Engineer: The nanobody covers a largely helical patch of its target, a winged helix-turn-helix domain-containing protein from Bacillales. A proline, a leucine and a phenylalanine sit together there, bordered by lysines.

The target sequence is: MACMTDTGHLSESAKKLLKSIEKDNLTAQEISKKVGLPLFKVRSSLREMEELDLVVKDGDKFKMAPRAKEYFG

The starting nanobody is: EVQLQASGGGFVQPGGSLRLSCAASGATSGIYAMGWFRQAPGKEREFVSAIMWRSGGTHYYADSVKGRFTISRDNSKNTVYLQMNSLRAEDTATYYCAWEQESSSGELYAYWGQGTQVTVSS

Structure prediction before any mutation:
């Protein structure tokens, strides 16, 4: 998983992405511009995070899922 | 519109090296970033590396390839390269070039090239 390290921790870019949607629901476009990552990387990371129940998709917007908080601790 | 030509794939033993290239042609104004993804059979496409076309060429790597793969660019040719060293069997995949542009309204669009096969086997 590109968003996870070998030890099951979030990568730095994954943490940055999740932090960007901690309080707001954002589209992939908005996330890309906010954190300064390429859109195709953001989309790939969101797909992986959705599979891991770290983000929830609502239409074109993404929000942090409750489970994601255990990775910030 | 934009056409992406990826090349350089092949068959190599573990520990070997390959260099991929991907040239963008057509309506290439507004380049924002280029990068590489890969997909092994039965798996989802995964991010490998990206390089920003502006801002001094900031680059990113998936943790699984850091220290082994190097991304670079030639802006005059709208071409991105991926130098793959210390290849392992788990690097076997179809490698896809990605190109991303920013429209006049600030929207980002991603385009994908046809894949090039990389096979790492003893």
């Amino acid at each position: 998983m590109a968003c996870m390290t070998d030890t099951g921790h979030l990568s730095e870019s994954a943490k940055k992405l999740l932090k960007s949607i901690e309080k707001d629901n954002l589209t992939a476009q908005e996330i890309s511009k906010k954190v300064g990552l390429p859109l195709f990387k953001v989309r790939s990371s969101l797909r992986e995070m959705e599979e891991l129940d770290l983000v929830v998709k609502d239409g074109d917007k993404f929000k942090m899922a409750p489970r994601a908080k255990e990775y910030f601790g | 519109e934009v056409q992406l030509q990826a090349s350089g794939g092949g068959f190599v033993q573990p520990g070997g090296s390959l260099r991929l290239s991907c040239a963008a042609s057509g309506a290439t104004s507004g380049i924002y970033a280029m990068g590489w993804f890969r997909q092994a059979p039965g798996k989802e496409r995964e991010f490998v590396s990206a390089i920003m076309w502006r801002s001094g060429g900031t680059h990113y790597y998936a943790d699984s390839v850091k220290g082994r793969f190097t991304i670079s660019r030639d802006n005059s040719k709208n071409t991105v390269y991926l130098q793959m060293n210390s290849l392992r069997a788990e690097d076997t995949a179809t490698y896809y070039c990605a190109w991303e542009q920013e429209s006049s309204s600030g929207e980002l669009y991603a385009y994908w090239g046809q894949g090039t096969q990389v096979t790492v086997s003893s």

Analyst: Every structure and binding outcome here comes from prediction, and none is measured. Numbering runs sequentially along each chain, without an antibody scheme. Each trial is compared with the parent sequence, meaning the best design so far.

Engineer: The first trial is Leu108→Tyr, in the binder's CDR3 loop. The leucine rests against target Lys33 and Leu39, and its backbone hydrogen-bonds to Gln29. What happens?

Analyst: The edit is predicted to diminish binding. The variant has no reliable placement on the target, so its contacts are unknown. A rigid aromatic ring may fit poorly where the leucine lies.

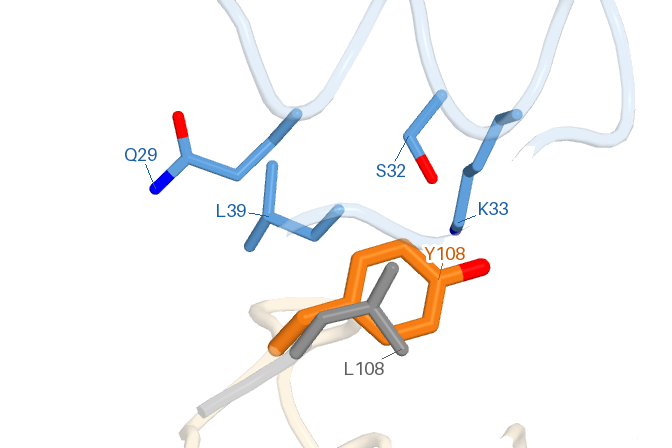
Leu108→Tyr, with the old side chain in gray, the new one in orange, and target Gln29, Ser32, Lys33 and Leu39 in blue. These views use one predicted model apiece and draw its polar contacts as dashes; the discussion ignores those that don't recur across predictions.

Engineer: What about Gly106→Glu? This CDR3 glycine hydrogen-bonds through its backbone to target Lys33.

Analyst: That is predicted to be harmful, and no dependable complex emerges. An acid near a lysine looks attractive, but the loop may need glycine's flexibility to present its backbone.

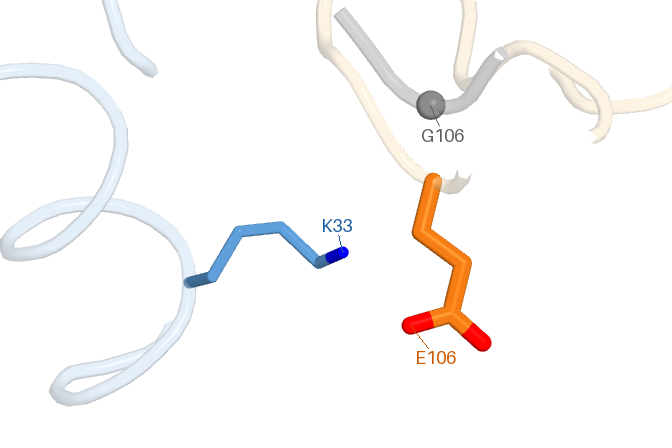
Gly106→Glu, shown with target Lys33.

Engineer: Ala110, also in CDR3, has no consistent contact with the target. How does Ala110→Trp fare?

Analyst: Tryptophan is predicted to diminish binding. The binder's position becomes uncertain, perhaps because so large a ring crowds the interface or distorts the loop.

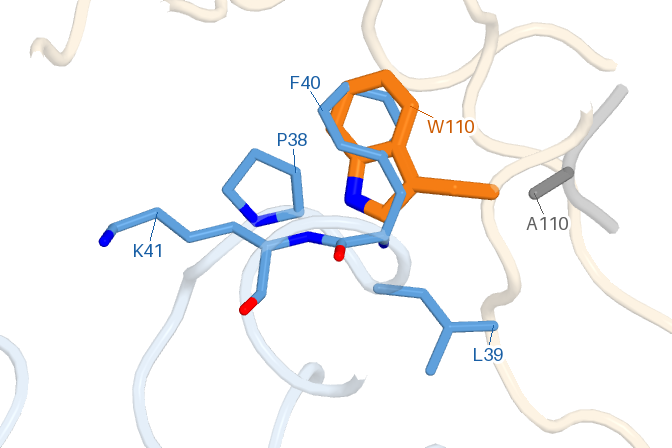
Ala110→Trp laid onto the parent's pose, with target Pro38, Leu39, Phe40 and Lys41.

Engineer: In CDR2, Ala50 touches target Phe40. What does Ala50→Ser do?

Analyst: It is predicted to be harmless, with no real gain, so the parent sequence keeps alanine. Serine touches the same ring, and its hydroxyl apparently adds little.

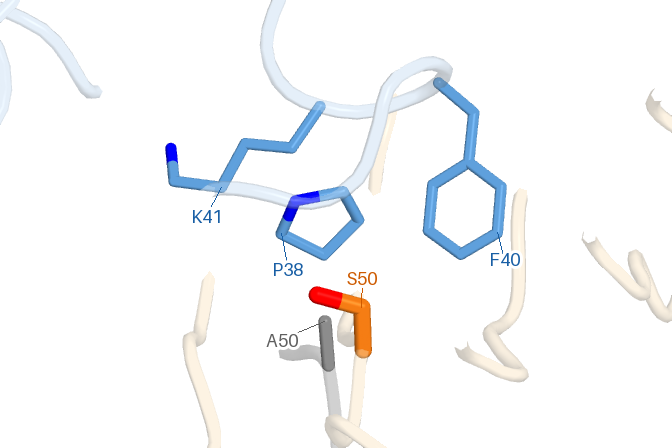
Ala50→Ser beside target Pro38, Phe40 and Lys41.

Engineer: Next is Leu108→Asp, replacing the leucine that lies against target Lys33 and Leu39 and bonds to Gln29.

Analyst: The prediction is that it harms binding. No trustworthy arrangement results. Aspartate could in principle pair with the lysine, but that probably cannot replace leucine's nonpolar contact.

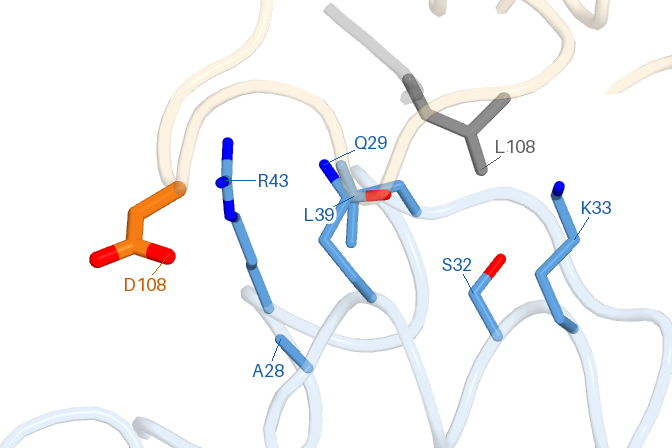
Leu108→Asp laid onto the parent's pose, with target Ala28, Gln29, Ser32, Lys33, Leu39 and Arg43.

Engineer: Glu100 in CDR3 contacts target Pro38, Leu39 and Phe40, and hydrogen-bonds to the backbone of Leu39 and Phe40. What comes of Glu100→Asp?

Analyst: This edit is predicted to boost binding, and it enters the parent sequence. Aspartate keeps the same contacts and hydrogen bonds, so those alone do not explain the gain. Being one carbon shorter, it may hold its carboxylate against the backbone amides with less strain or less loss of freedom.

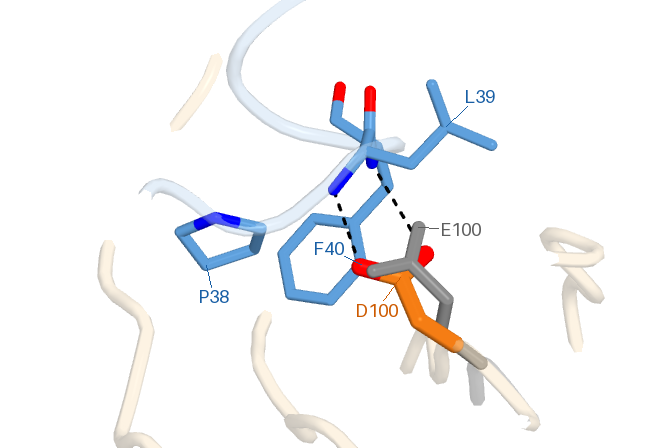
Glu100→Asp with target Pro38, Leu39 and Phe40.

Engineer: With Asp100 in place, binder Leu108 leans on target Gln29 as well as Lys33 and Leu39, and keeps its backbone bond. How about Leu108→Lys?

Analyst: Lysine is predicted to be harmful. The binder cannot be placed with confidence. A positive charge beside target Lys33 and the loss of a branched hydrophobic group are both plausible causes.

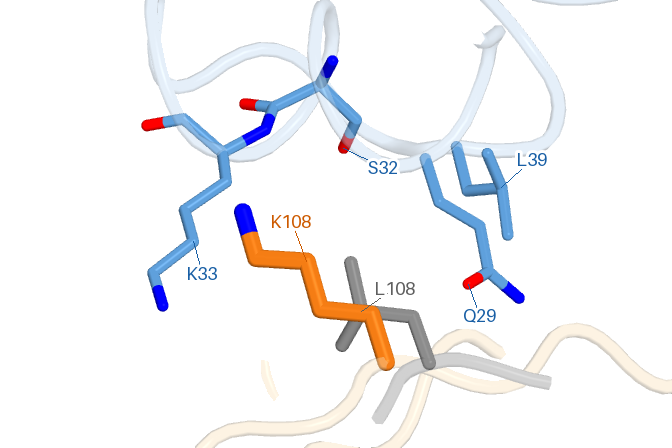
Leu108→Lys with target Gln29, Ser32, Lys33 and Leu39.

Engineer: Glu102 in CDR3 forms a salt bridge with target Lys33. What is the effect of Glu102→Asp?

Analyst: Shortening this acid is predicted to diminish binding. The salt bridge survives, and binder Phe47, Ala50 and Glu107 gain contacts with target Phe40, Pro38 and Gln29, respectively. The contacts do not account for the decline, though glutamate's reach may give the bridge better geometry.

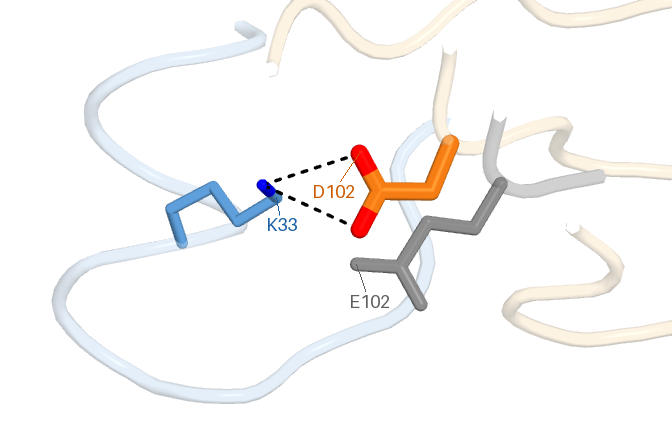
Glu102→Asp with target Lys33.

Engineer: Over in CDR1, Ala33 sits against target Pro38. What does Ala33→Thr give?

Analyst: It is predicted to be very harmful. No credible binding arrangement remains. The alanine probably sits so close to the target that a branched side chain has no room.

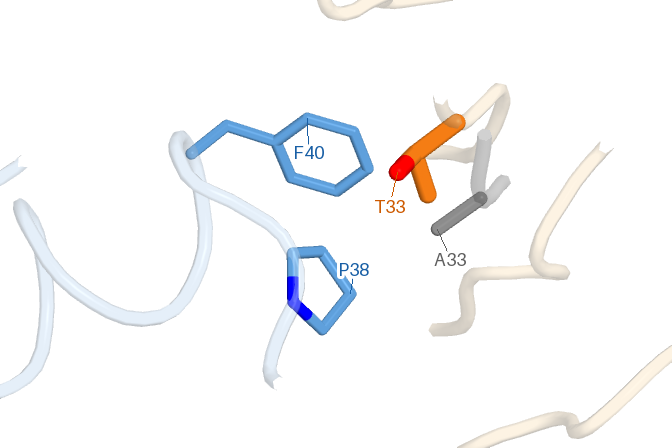
Ala33→Thr beside target Pro38 and Phe40.

Engineer: Trp99 in CDR3 only grazes target Phe40. And Trp99→Val?

Analyst: Valine is predicted to be helpful, and it joins Asp100 in the parent sequence. It too only brushes Phe40, while binder Leu108 stops leaning on target Gln29. No new contact explains the benefit. The smaller residue may let CDR3 settle more comfortably.

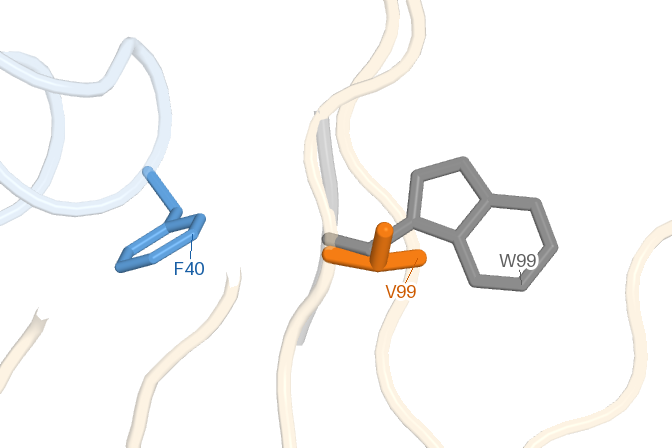
Trp99→Val with target Phe40.

Engineer: Leu108→Lys comes up again on this new parent sequence, where the leucine touches target Lys33 and Leu39 and bonds to Gln29. How does it go here?

Analyst: It is predicted to diminish binding sharply, and the binder's placement is unreliable. Taken with tyrosine and aspartate, this suggests that the site suits a moderately sized aliphatic side chain.

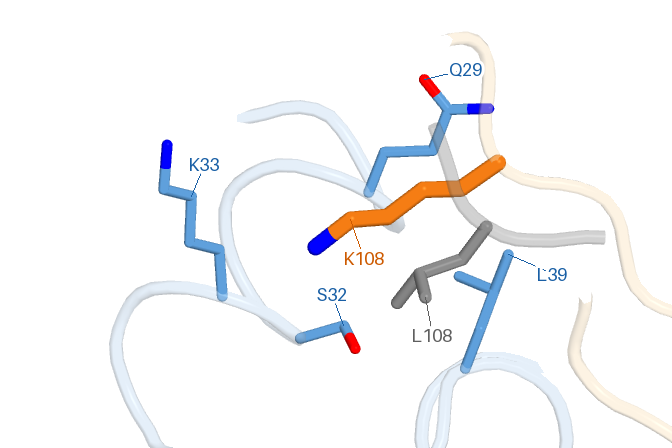
Leu108→Lys in the Val99 background, with target Gln29, Ser32, Lys33 and Leu39.

Engineer: Its CDR3 neighbor Glu107 makes only glancing contact with target Gln29. What about Glu107→His?

Analyst: Histidine there is predicted to be strongly harmful, leaving no well-defined complex. So faint a contact hardly explains that. The acid may support the loop's shape or complement the positive charge of this target face.

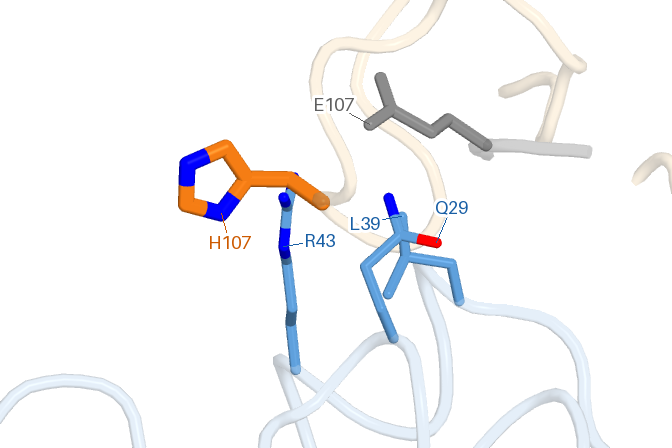
Glu107→His laid onto the parent's pose, with target Gln29, Leu39 and Arg43.

Engineer: Glu102→Gln changes the binder's salt-bridge partner for target Lys33. What follows?

Analyst: The swap is predicted to diminish binding. Glutamine scarcely meets the lysine, and binder Tyr60 loses its contact with target Lys41. Since glutamine is about as long as glutamate, the missing charge is the likely cause.

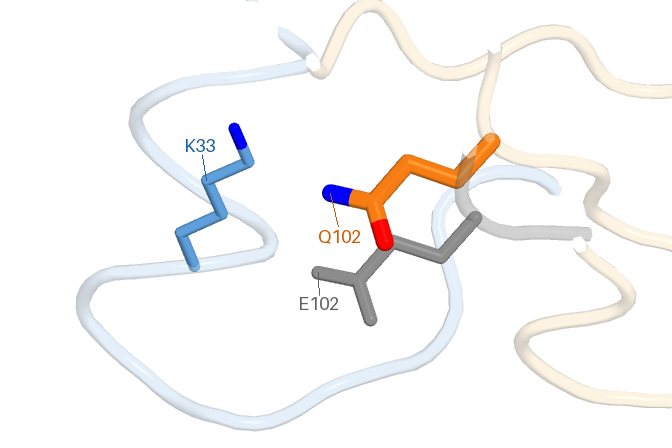
Glu102→Gln with target Lys33.

Engineer: In the current parent sequence, binder Ala110 touches target Phe40. How does Ala110→Thr turn out?

Analyst: It is predicted to boost binding and is carried forward with Val99 and Asp100. Threonine also touches Phe40, while binder Asp100 loses contact with target Pro38. A small branched side chain may fit the ring more snugly than alanine without tryptophan's bulk, though the contacts do not establish that.

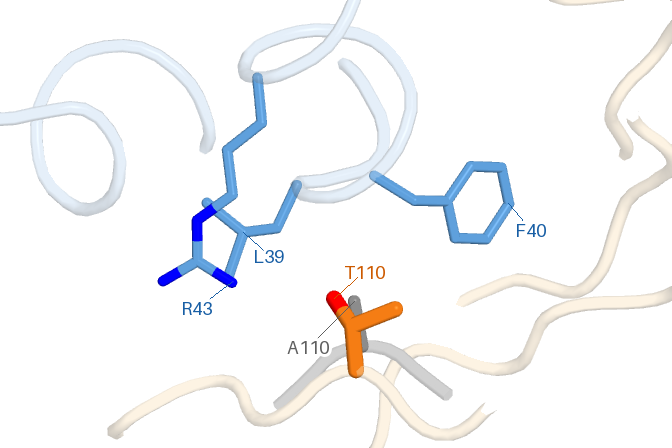
Ala110→Thr with target Leu39, Phe40 and Arg43.

Engineer: Binder Glu102 still bridges to target Lys33. What does Glu102→His do?

Analyst: This one is predicted to diminish binding greatly. The nanobody adopts a different pose, with the histidine against target Glu70 and Tyr71. Losing the salt bridge may remove an anchor for the original orientation.

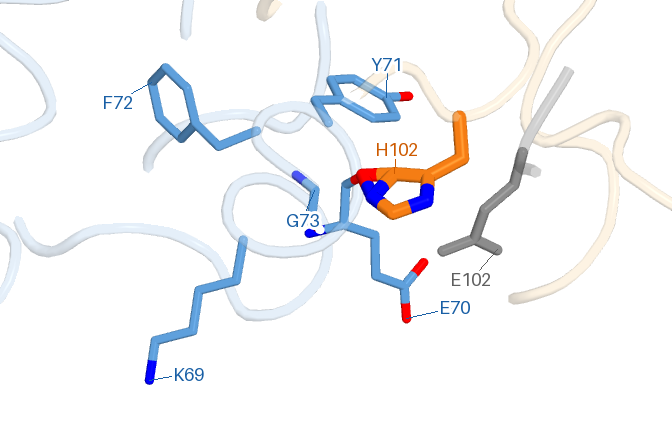
Glu102→His, with the parent binder laid onto the new pose beside target Lys69, Glu70, Tyr71, Phe72 and Gly73.

Engineer: And Thr110→Pro, replacing the threonine that rests on target Phe40?

Analyst: Proline is predicted to be severely harmful. It contacts target Leu39 and Arg43 instead of Phe40, and binder Ala50 picks up target Pro38. Proline restricts the backbone and lacks an amide hydrogen, so it may bend this end of CDR3 out of shape.

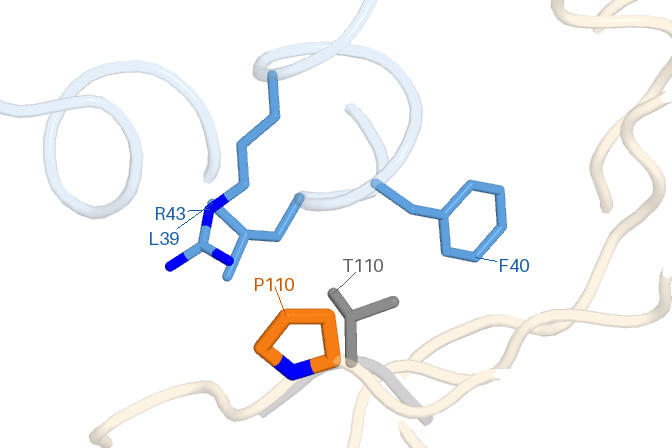
Thr110→Pro with target Leu39, Phe40 and Arg43.

Engineer: Back in CDR2, Ala50 still touches target Phe40. What is the result of Ala50→Tyr?

Analyst: It is predicted to be harmless but no improvement, so alanine stays. Tyrosine reaches target Leu37, Pro38, Phe40 and Lys41, and binder Asp100 regains Pro38. Meanwhile binder Tyr60 gives up Leu37 and Pro38 to touch and hydrogen-bond with target Ser13. The gains and losses may roughly cancel.

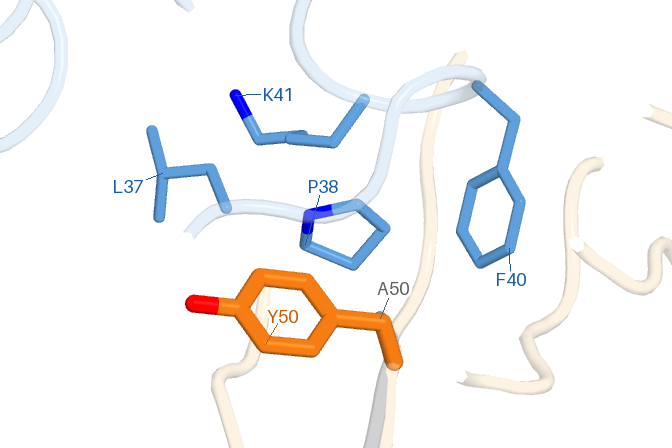
Ala50→Tyr with target Leu37, Pro38, Phe40 and Lys41.

Engineer: Which design comes out best overall?

Analyst: The one carrying Trp99→Val + Glu100→Asp + Ala110→Thr. Together these edits are predicted to boost binding greatly over the start, and the interface is modelled with confidence.

Its sequence is: EVQLQASGGGFVQPGGSLRLSCAASGATSGIYAMGWFRQAPGKEREFVSAIMWRSGGTHYYADSVKGRFTISRDNSKNTVYLQMNSLRAEDTATYYCAVDQESSSGELYTYWGQGTQVTVSS

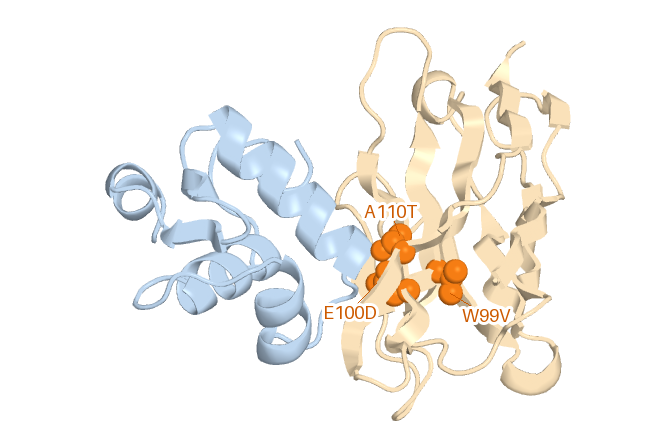
The final complex, with the target in pale blue, the binder in pale orange, and the side chains of Val99, Asp100 and Thr110 as orange spheres.

Engineer: So what does this target want from a binder?

Analyst: The predictions favor a close, mostly nonpolar fit around target Pro38, Leu39 and Phe40. Binder Ala33, Phe37, Ala50, Ala98 and Thr110 surround Phe40, while Ala33, Met52 and Tyr60 cover Pro38. Binder Leu108 lies against target Leu39 and Lys33, and framework residues Phe47 and Tyr60 meet target Lys41.

They also favor acids of particular lengths: a short aspartate at binder position 100 for the backbone of target Leu39 and Phe40, and a longer glutamate at 102 for target Lys33. The backbones of binder Gly106 and Leu108 add hydrogen bonds to target Lys33 and Gln29, respectively.

Among the other binder residues tried, the predictions prefer alanine at 33, valine at 99, glycine at 106, glutamate at 107, leucine at 108 and threonine at 110, while position 50 accepts small or aromatic side chains. They argue against extra bulk at 33, charged residues or tyrosine at 108, tryptophan or proline at 110, and giving up the negative charge at 102 or 107.